# Refining a nanobody against CcmA

The target is the cell shape determination protein CcmA from Burkholderiales.

Target sequence: MFKKLKLGQPSKDQQIDKTVIGQSAVVVGNIVSQDLVQLKGHVVGNIDVNGSPNAQLSVLSQAHVEGDINAQQAVVNGVVMGNIESNGRVELHAGADVKGNISYATMAIEHGAKLYGMMSNNNVEQH

Starting nanobody, numbered sequentially along the chain: DVQLQASGGGSVQAGGSLRLSCVASQNVSLFPTLGWYRQVPGSQRERVALIVLGVIFYAGSVEGRFTISRDNAKNSIYLQMNNLKPEDSAVYYCRAARNTYYWGQGTQVTVSS

Co-folded model of the target and the binder:
């Protein structure tokens, strides 16, 4: 039983490290992570959240990013003033307000999301 | 539409001081981010000093020598530059950010040895 649990790992052992930038936080500088990053605050700088299949940036509804985002996956529900590059999934939720270009492999857009820029699929020949 | 007018650049000897001013066409309290950037030809603009939600940040190369300030009554931000070095020579731009970026026209700072 325990030997199988060590191999198959229950959900508690699979818990991913999570970085949370709180709503009152201000970051001036770059953020680099290979895990989950959840932004509620204000960031002035570039964000790189890559290097693992679990890497994901979440920009929550009150968050404000002034800079470029490179993320394995990006979920946006706040303000981004810069470009978003992803080799994976980009989700624009209803509160998203993106001023910049987005590069993605797959995309989901909720009603109400705003994009002032171009969207570019990484698999251009599929058009 | 927001207009920013930067001024106060000039030529000084190393060790000298200059004060840059930037006047906005709207109340500067309306912008979460206010600041100064600089650019040397052939390089990207680099962050010099910011006021972000009232919190002040400086680039490491200017900390202790430069002071950013804001005067809401005059719709202005300032950059006091002391102990200037030749490496500080650049075009300086003020910027305001809300849901988009607003840039002033540059003002040249030249510091000679």
């Amino acid at each position: 039983m325990f030997k199988k649990l060590k191999l198959g790992q229950p959900s508690k052992d699979q818990q991913i490290d999570k970085t949370v930038i709180g709503q009152s936080a201000v970051v001036v500088g770059n953020i680099v992570s290979q895990d989950l990053v959840q932004l509620k605050g204000h960031v002035v700088g570039n964000i790189d959240v890559n290097g693992s299949p679990n890497a994901q940036l979440s920009v929550l509804s009150q968050a404000h990013v002034e800079g470029d985002i490179n993320a394995q996956q990006a979920v946006v529900n706040g303000v981004v003033m810069g470009n978003i590059e992803s080799n994976g999934r980009v989700e624009l939720h209803a509160g998203a307000d993106v001023k910049g270009n987005i590069s993605y492999a797959t995309m989901a857009i909720e009603h109400g999301a705003k994009l002032y820029g171009m969207m570019s699929n990484n698999n251009v020949e599929q058009h | 539409d927001v207009q920013l007018q930067a001024s106060g650049g000039g030529s000084v000897q190393a060790g000298g001081s200059l004060r840059l001013s930037c006047v906005a066409s709207q109340n500067v309290s309306l912008f979460p981010t206010l600041g100064w950037y600089r650019q040397v030809p052939g390089s990207q603009r680099e962050r010099v000093a910011l006021i972000v939600l009232g919190v002040i940040f400086y680039a490491g190369s200017v900390e202790g020598r430069f002071t950013i300030s804001r005067d809401n009554a005059k719709n202005s931000i300032y950059l006091q530059m002391n102990n200037l070095k030749p490496e500080d020579s650049a075009v300086y731009y003020c910027r305001a950010a809300r849901n988009t970026y607003y840039w002033g026209q540059g003002t040249q700072v030249t510091v000679s040895s």

All structures and binding changes described here are a computational model's predictions, not experimental observations.

## Trial 1: L53I/T100P

The double replacement L53I/T100P ranks far worse than the parent sequence, which at this point is the starting design. In the parent, Leu53 of CDR2 rests against the target's Val26 and His42, and Thr100 of CDR3 against its Lys99. The variant has no reliable binding pose. Isoleucine branches closer to the backbone than leucine, and proline restricts a loop's shape, so either could disturb the fit. Neither is kept.

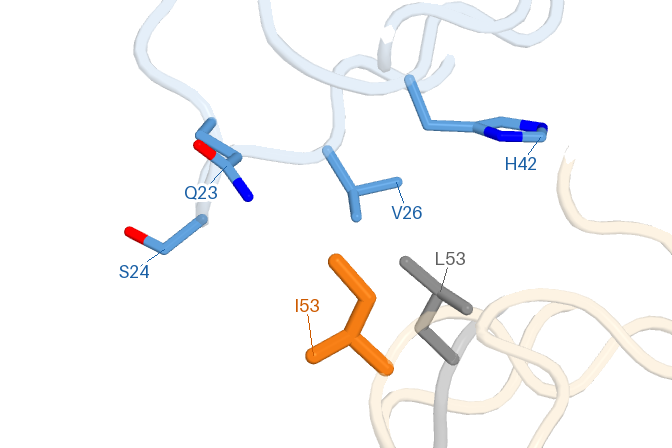
L53I near target Gln23, Ser24, Val26 and His42, with the old side chain in gray, the new one in orange and target residues in blue. Only one of the repeated predictions is pictured each time, with dashes for its possible hydrogen bonds; some don't hold up in repeat predictions, and the text doesn't count them.

## Trial 2: L50W/R98V

L50W/R98V brings a large predicted loss and is discarded. The parent's Leu50, in CDR2, lies on target Val28 and Val44, while its Arg98, in CDR3, has a backbone hydrogen bond with target His64. The variant cannot be placed with confidence. Tryptophan may be too bulky for the two valines, though Val98 could also contribute.

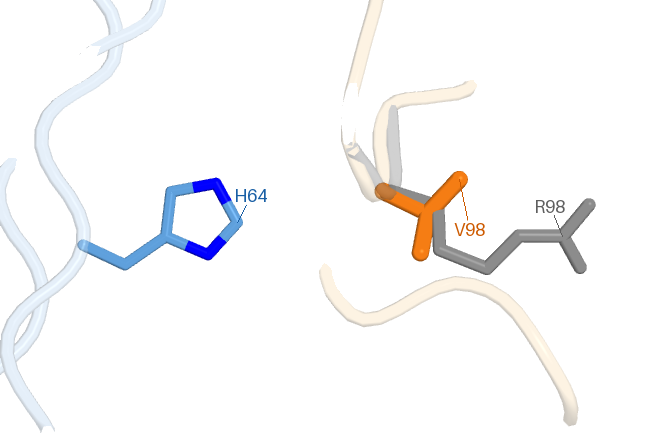
R98V near target His64, with the variant laid onto the earlier design's pose.

## Trial 3: P32T/F57Y

With P32T/F57Y the ranking is essentially unchanged, so the parent sequence stays. In CDR1, Pro32 only grazes target His42, and threonine does little more, brushing His42 and Glu66. In CDR2, Phe57 covers target Val26 and Val28, whereas tyrosine retains only Val28. The binder's Tyr101 also stops packing against target Glu66. These small rearrangements appear to matter little, or to cancel.

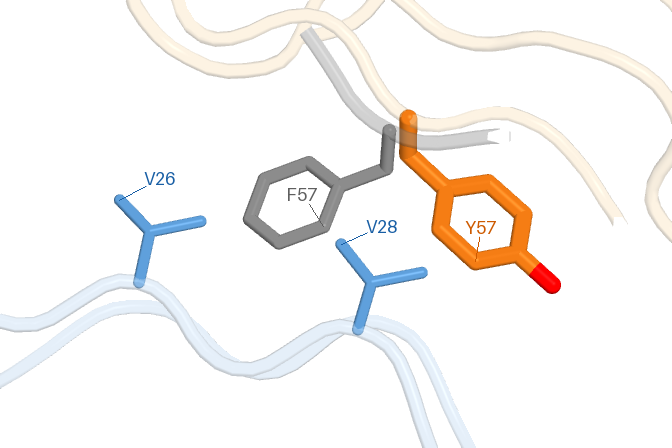
F57Y beside target Val26 and Val28.

## Trial 4: R98N/Y101P

R98N/Y101P, both in CDR3, ranks better and becomes the parent sequence. Asn98 gives up arginine's backbone hydrogen bond with target His64 and only skims His64 and Met81. Tyr101 packs against target Glu66 and Met81 and hydrogen-bonds to the Met81 backbone; proline keeps just the Met81 packing. The binder's Ala97 now settles against that methionine too.

Losing hydrogen bonds does not explain a gain. Proline may stiffen the loop in a shape that suits the nonpolar methionine, but neither replacement is tested alone.

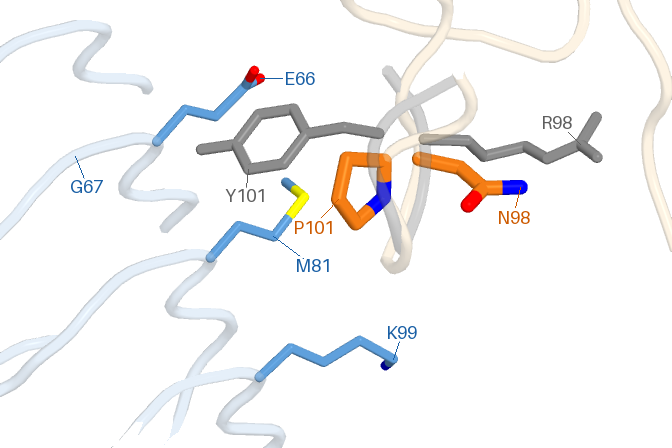
Y101P and R98N with target Glu66, Gly67, Met81 and Lys99.

## Trial 5: P32N

The single replacement P32N gives a predicted gain and is carried forward. Where proline hardly reaches target His42, asparagine packs against it. A small polar amide is a reasonable neighbor for histidine, and removing proline may also let CDR1 relax toward the target.

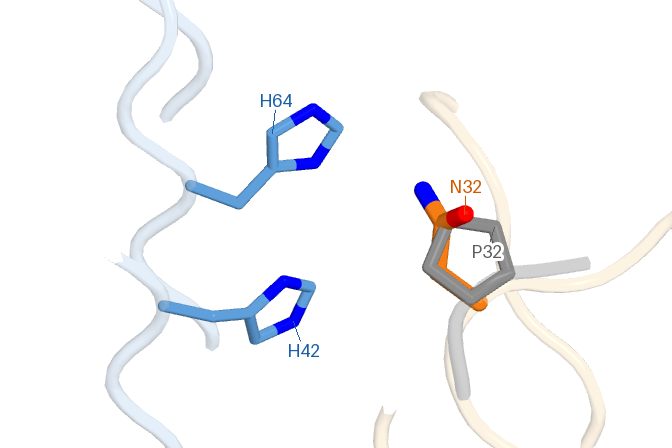
P32N near target His42 and His64.

## Trial 6: N32H/N99D

N32H/N99D ranks lower than the parent sequence and is dropped. His32 still lies against target His42, but the binder's neighboring Thr33 loses its hydrogen bond to that residue. In CDR3, Asn99 packs on target Val79 and has a backbone hydrogen bond with target Lys99. Aspartate preserves that bond, but loses the packing and puts a negative charge near target Asp97. Charge repulsion and the missing Thr33 bond are both plausible causes.

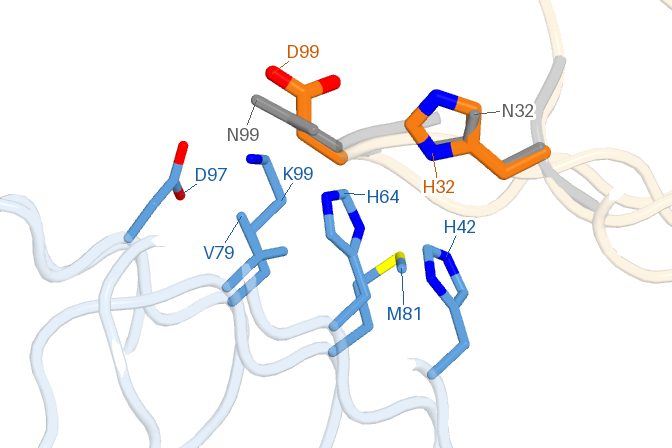
N99D and N32H with target His42, His64, Val79, Met81, Asp97 and Lys99.

## Trial 7: N32V

A large predicted loss follows from N32V, and Asn32 stays. Valine packs against target His64 instead of His42. The binder also loses the Thr33 hydrogen bond to His42 and the Val52 packing on it. A new hydrogen bond from binder Asn99 to target Asp97 does not compensate. Position 32 therefore seems to influence how neighboring binder residues meet His42.

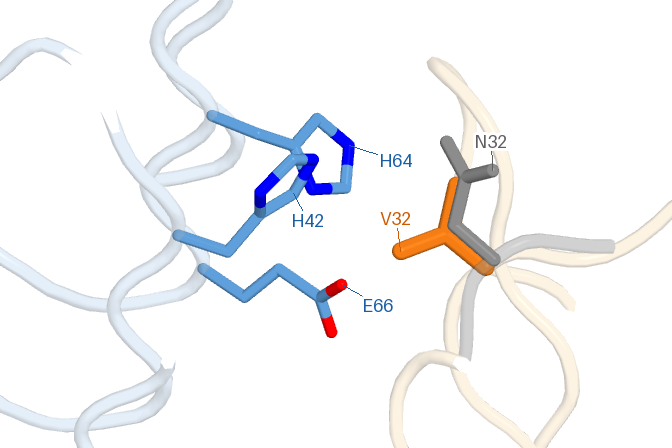
N32V with target His42, His64 and Glu66.

## Trial 8: V55F

V55F ranks about level with the parent sequence and is not adopted here. Val55, in CDR2, has no consistent contact with the target, while the longer phenylalanine reaches target Val26. The pairing is suitably hydrophobic, but an added contact need not improve a design, perhaps in this case because other CDR2 residues already cover that valine.

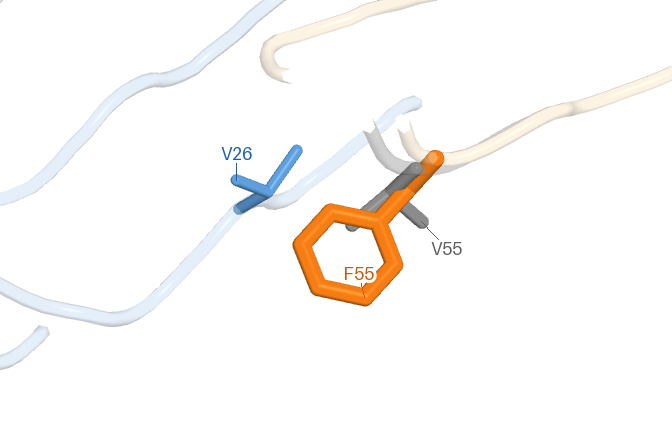
V55F beside target Val26.

## Trial 9: N32T/A97E

N32T/A97E ranks far lower, leaving the parent sequence in place. The parent's Asn32 meets target His42 and its Ala97 meets target Met81, but the variant's pose is uncertain. Glutamate puts a larger, charged group where a methyl touches a nonpolar side chain. Since Thr32 is tolerated in trial 3, Glu97 is the likelier culprit, although giving up Asn32 may add to the cost.

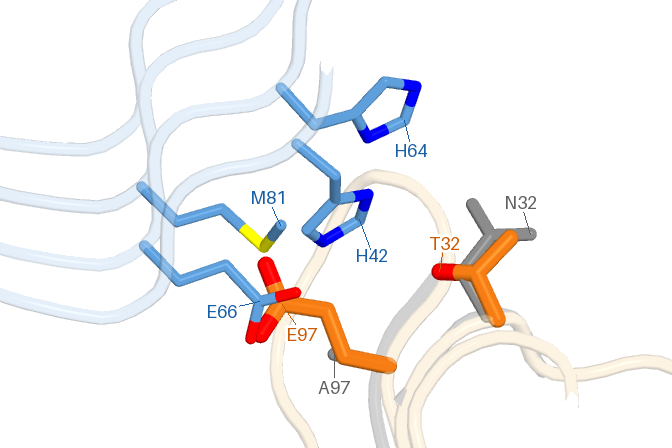
A97E and N32T with target His42, His64, Glu66 and Met81, the variant laid onto the earlier design's pose.

## Trial 10: P101D

P101D produces a large predicted loss and is rejected. Proline's packing on target Met81 gives way to packing and a salt bridge between aspartate and target Lys99, and the whole binder shifts. Its Tyr37 and Arg47 now contact target Glu66, and its Gln44 hydrogen-bonds to target Asn83. Meanwhile, binder Asn32 leaves target His42, and binder Thr33 loses its hydrogen bonds to His42 and Glu66. An attractive charge pair appears to be a poor exchange for the original arrangement.

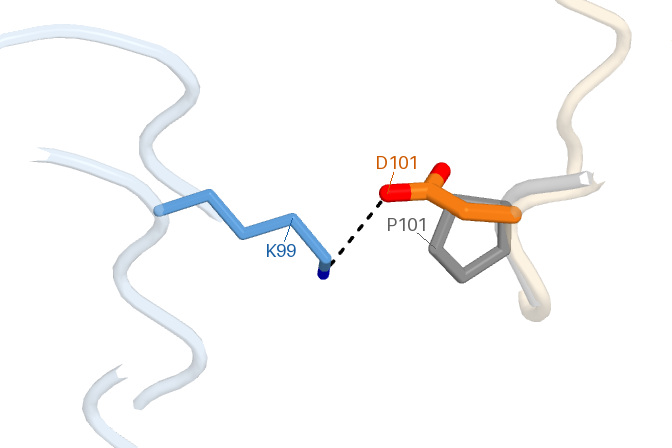
P101D beside target Lys99, with the old binder laid onto the new pose.

## Trial 11: N32P/F57L

The pair N32P/F57L ranks much worse and is set aside. No dependable pose emerges to replace the parent's, in which Asn32 touches target His42 and Phe57 touches target Val28. Restoring proline undoes the gain of trial 5, but earlier designs dock with Pro32. This suggests that leucine is also a poor substitute for the broad aromatic ring at 57.

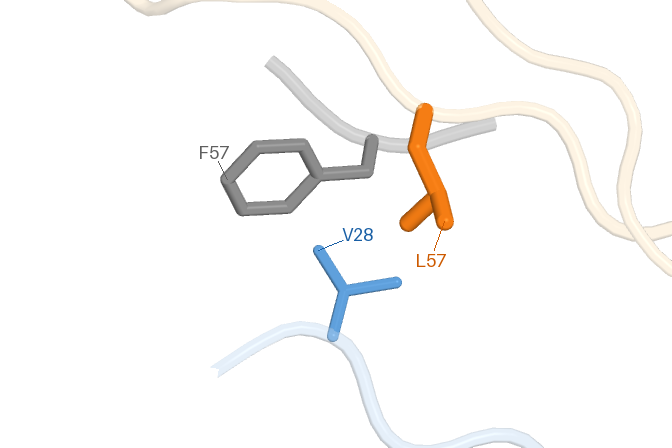
F57L beside target Val28.

## Trial 12: T33Y/V52H

For T33Y/V52H, the predicted loss is large, and the parent sequence stands. Its Thr33 hydrogen-bonds to target His42 and Glu66 and packs against the latter, while its Val52 nestles among target Val26, His42 and Val44. Both replacements put rings in place of compact side chains, and the model finds no convincing pose. Crowding is a reasonable guess at either site.

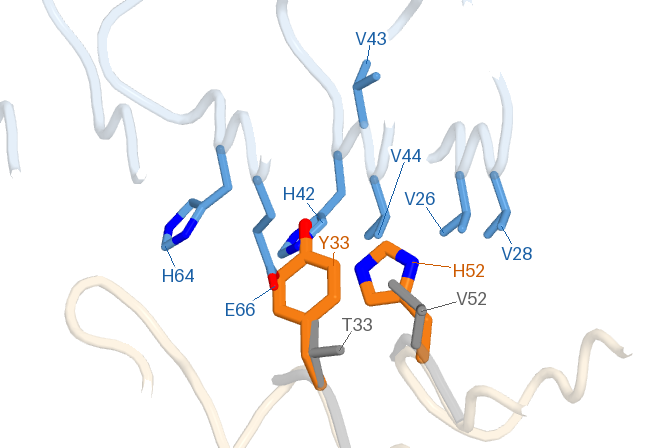
T33Y and V52H with target Val26, Val28, His42, Val43, Val44, His64 and Glu66, the variant laid onto the earlier design's pose.

## Trial 13: R95G/N99F

R95G/N99F, in CDR3, ranks far below the parent sequence and is not kept. Glycine removes the salt bridge between binder Arg95 and target Glu66. Phenylalanine adds bulk where binder Asn99 meets target Val79 and Lys99. With no trustworthy pose for the variant, the lost charge pair is a likely cause but cannot be separated from the added bulk.

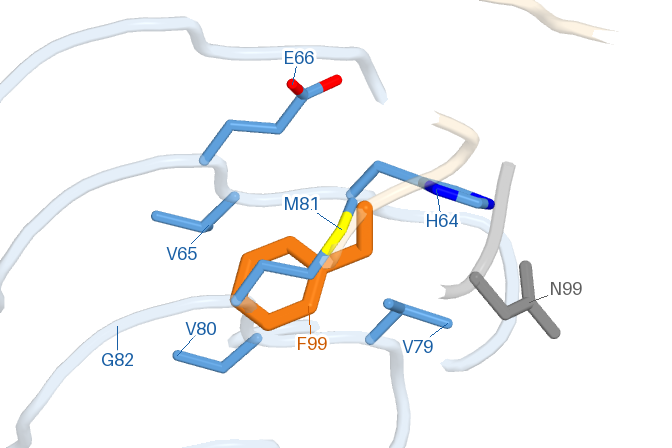
N99F with target His64, Val65, Glu66, Val79, Val80, Met81 and Gly82, the variant laid onto the earlier design's pose.

## Trial 14: V52W

On its own, V52W causes a large predicted loss, so valine remains. The parent's Val52 fits against target Val26, His42 and Val44, whereas the tryptophan variant has no well-defined placement. Tryptophan can pack well on nonpolar surfaces, but this site probably lacks room for it.

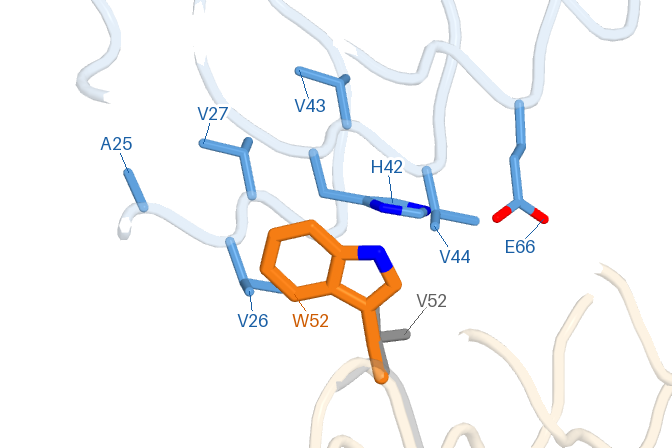
V52W with target Ala25, Val26, Val27, His42, Val43, Val44 and Glu66, the variant laid onto the earlier design's pose.

## Trial 15: L53R/V55F

L53R/V55F ranks higher and becomes the new parent sequence. Arg53 preserves leucine's packing on target Val26 and His42 and adds hydrogen bonds to His42 and His64. Phe55 again reaches target Val26, which Val55 does not steadily touch, while binder Asn32 ceases to pack on His42.

Arginine suits a mixed surface, with a hydrocarbon stem for packing and a polar tip for hydrogen bonding. Because V55F alone makes no difference in trial 8, the gain probably comes from Arg53, by itself or in cooperation with Phe55.

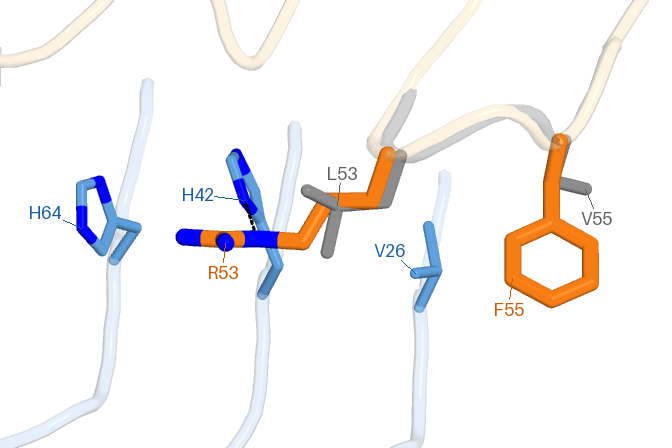
L53R and V55F with target Val26, His42 and His64.

## Trial 16: R95P/T100S

A large predicted loss rules out R95P/T100S. In the parent sequence, Arg95 pairs with target Glu66, and Thr100 both packs against and hydrogen-bonds to target Lys99. The variant does not dock convincingly. Serine retains a hydroxyl and is the milder replacement, whereas proline removes the charge and constrains the backbone. Together with trial 13, this points to Arg95 as important, without isolating it.

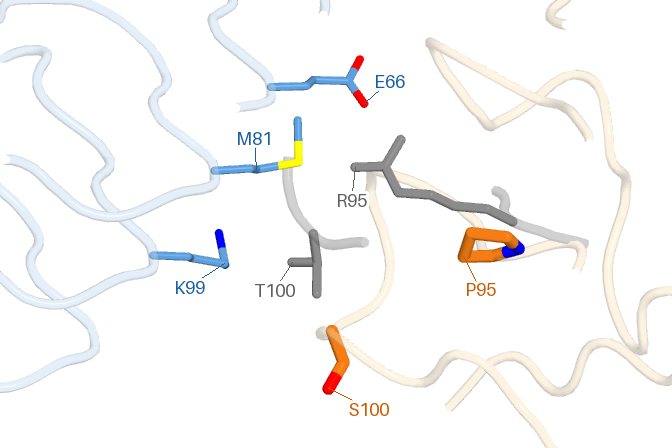
T100S and R95P with target Glu66, Met81 and Lys99, the variant laid onto the earlier design's pose.

## Trial 17: V52L

V52L ranks far worse, and the parent sequence is retained. Leucine is hydrophobic like valine and only one carbon larger, yet the pose becomes unreliable. As with histidine and tryptophan at this position, the likely problem is shape: the space among target Val26, His42 and Val44 seems closely matched to valine.

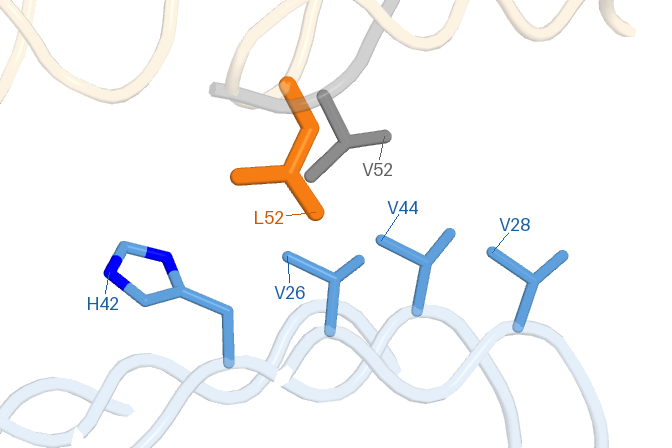
V52L with target Val26, Val28, His42 and Val44.

## Trial 18: R53Q/T100Q

R53Q/T100Q ranks lower and is not carried forward. Gln53 keeps the packing on target Val26 and His42 and the hydrogen bond to His42, but loses the bond to His64, perhaps because it is shorter than arginine. Gln100 still lies against target Lys99, without threonine's hydrogen bond. Either missing bond could account for the predicted loss.

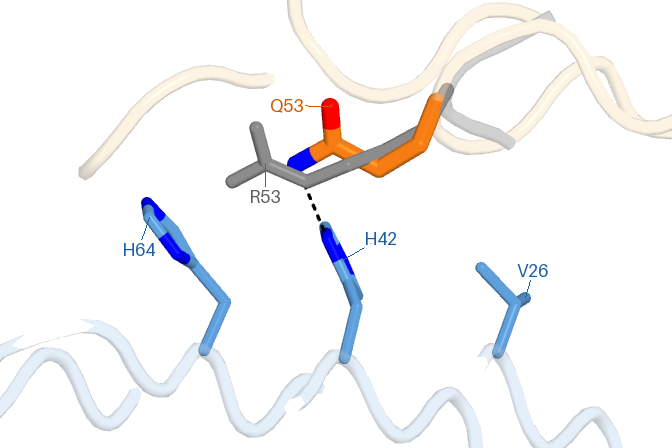
R53Q with target Val26, His42 and His64.

## The final design

The best design overall comes from trial 15. It carries P32N/L53R/V55F/R98N/Y101P, ranks far better than the starting nanobody and has a confidently predicted interface.

Final sequence: DVQLQASGGGSVQAGGSLRLSCVASQNVSLFNTLGWYRQVPGSQRERVALIVRGFIFYAGSVEGRFTISRDNAKNSIYLQMNNLKPEDSAVYYCRAANNTPYWGQGTQVTVSS

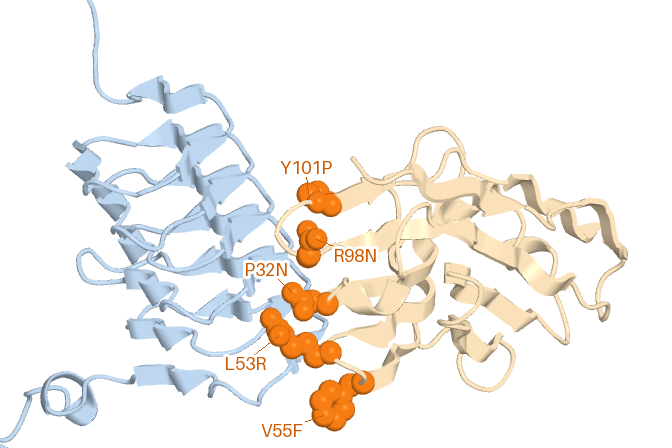
The whole final complex, with the target in pale blue, the binder in pale orange and side chains that differ from the start as orange spheres.

## What CcmA wants from a binder

The predictions favor closely fitted nonpolar side chains over the target's strand residues Val26, Val28 and Val44. The binder's Leu50, Val52 and Phe57 provide these, with framework Arg47 also resting on Val28 and Phe55 as a seemingly optional addition. Position 52 is especially strict, as every larger residue tried there ranks far worse.

At target His42, His64 and Glu66, the predictions favor polar partners of the right length: compact Thr33 for His42 and Glu66, long Arg53 for both histidines, and positively charged Arg95 for Glu66. Asparagine is the best residue tried at binder position 32, although its His42 packing is absent from the final model.

Along CDR3, the favored design has small nonpolar Ala97 and Pro101 against target Met81, neutral Asn99 against target Val79 and Lys99, and Thr100 hydrogen-bonded to Lys99. Much of this evidence comes from paired replacements, so individual contributions are uncertain. The predictions discourage acidic residues at binder positions 97, 99 and 101, extra bulk at 33, 50 and 52, removal of Arg95, and new contacts that come at the expense of Thr33's hydrogen bonds.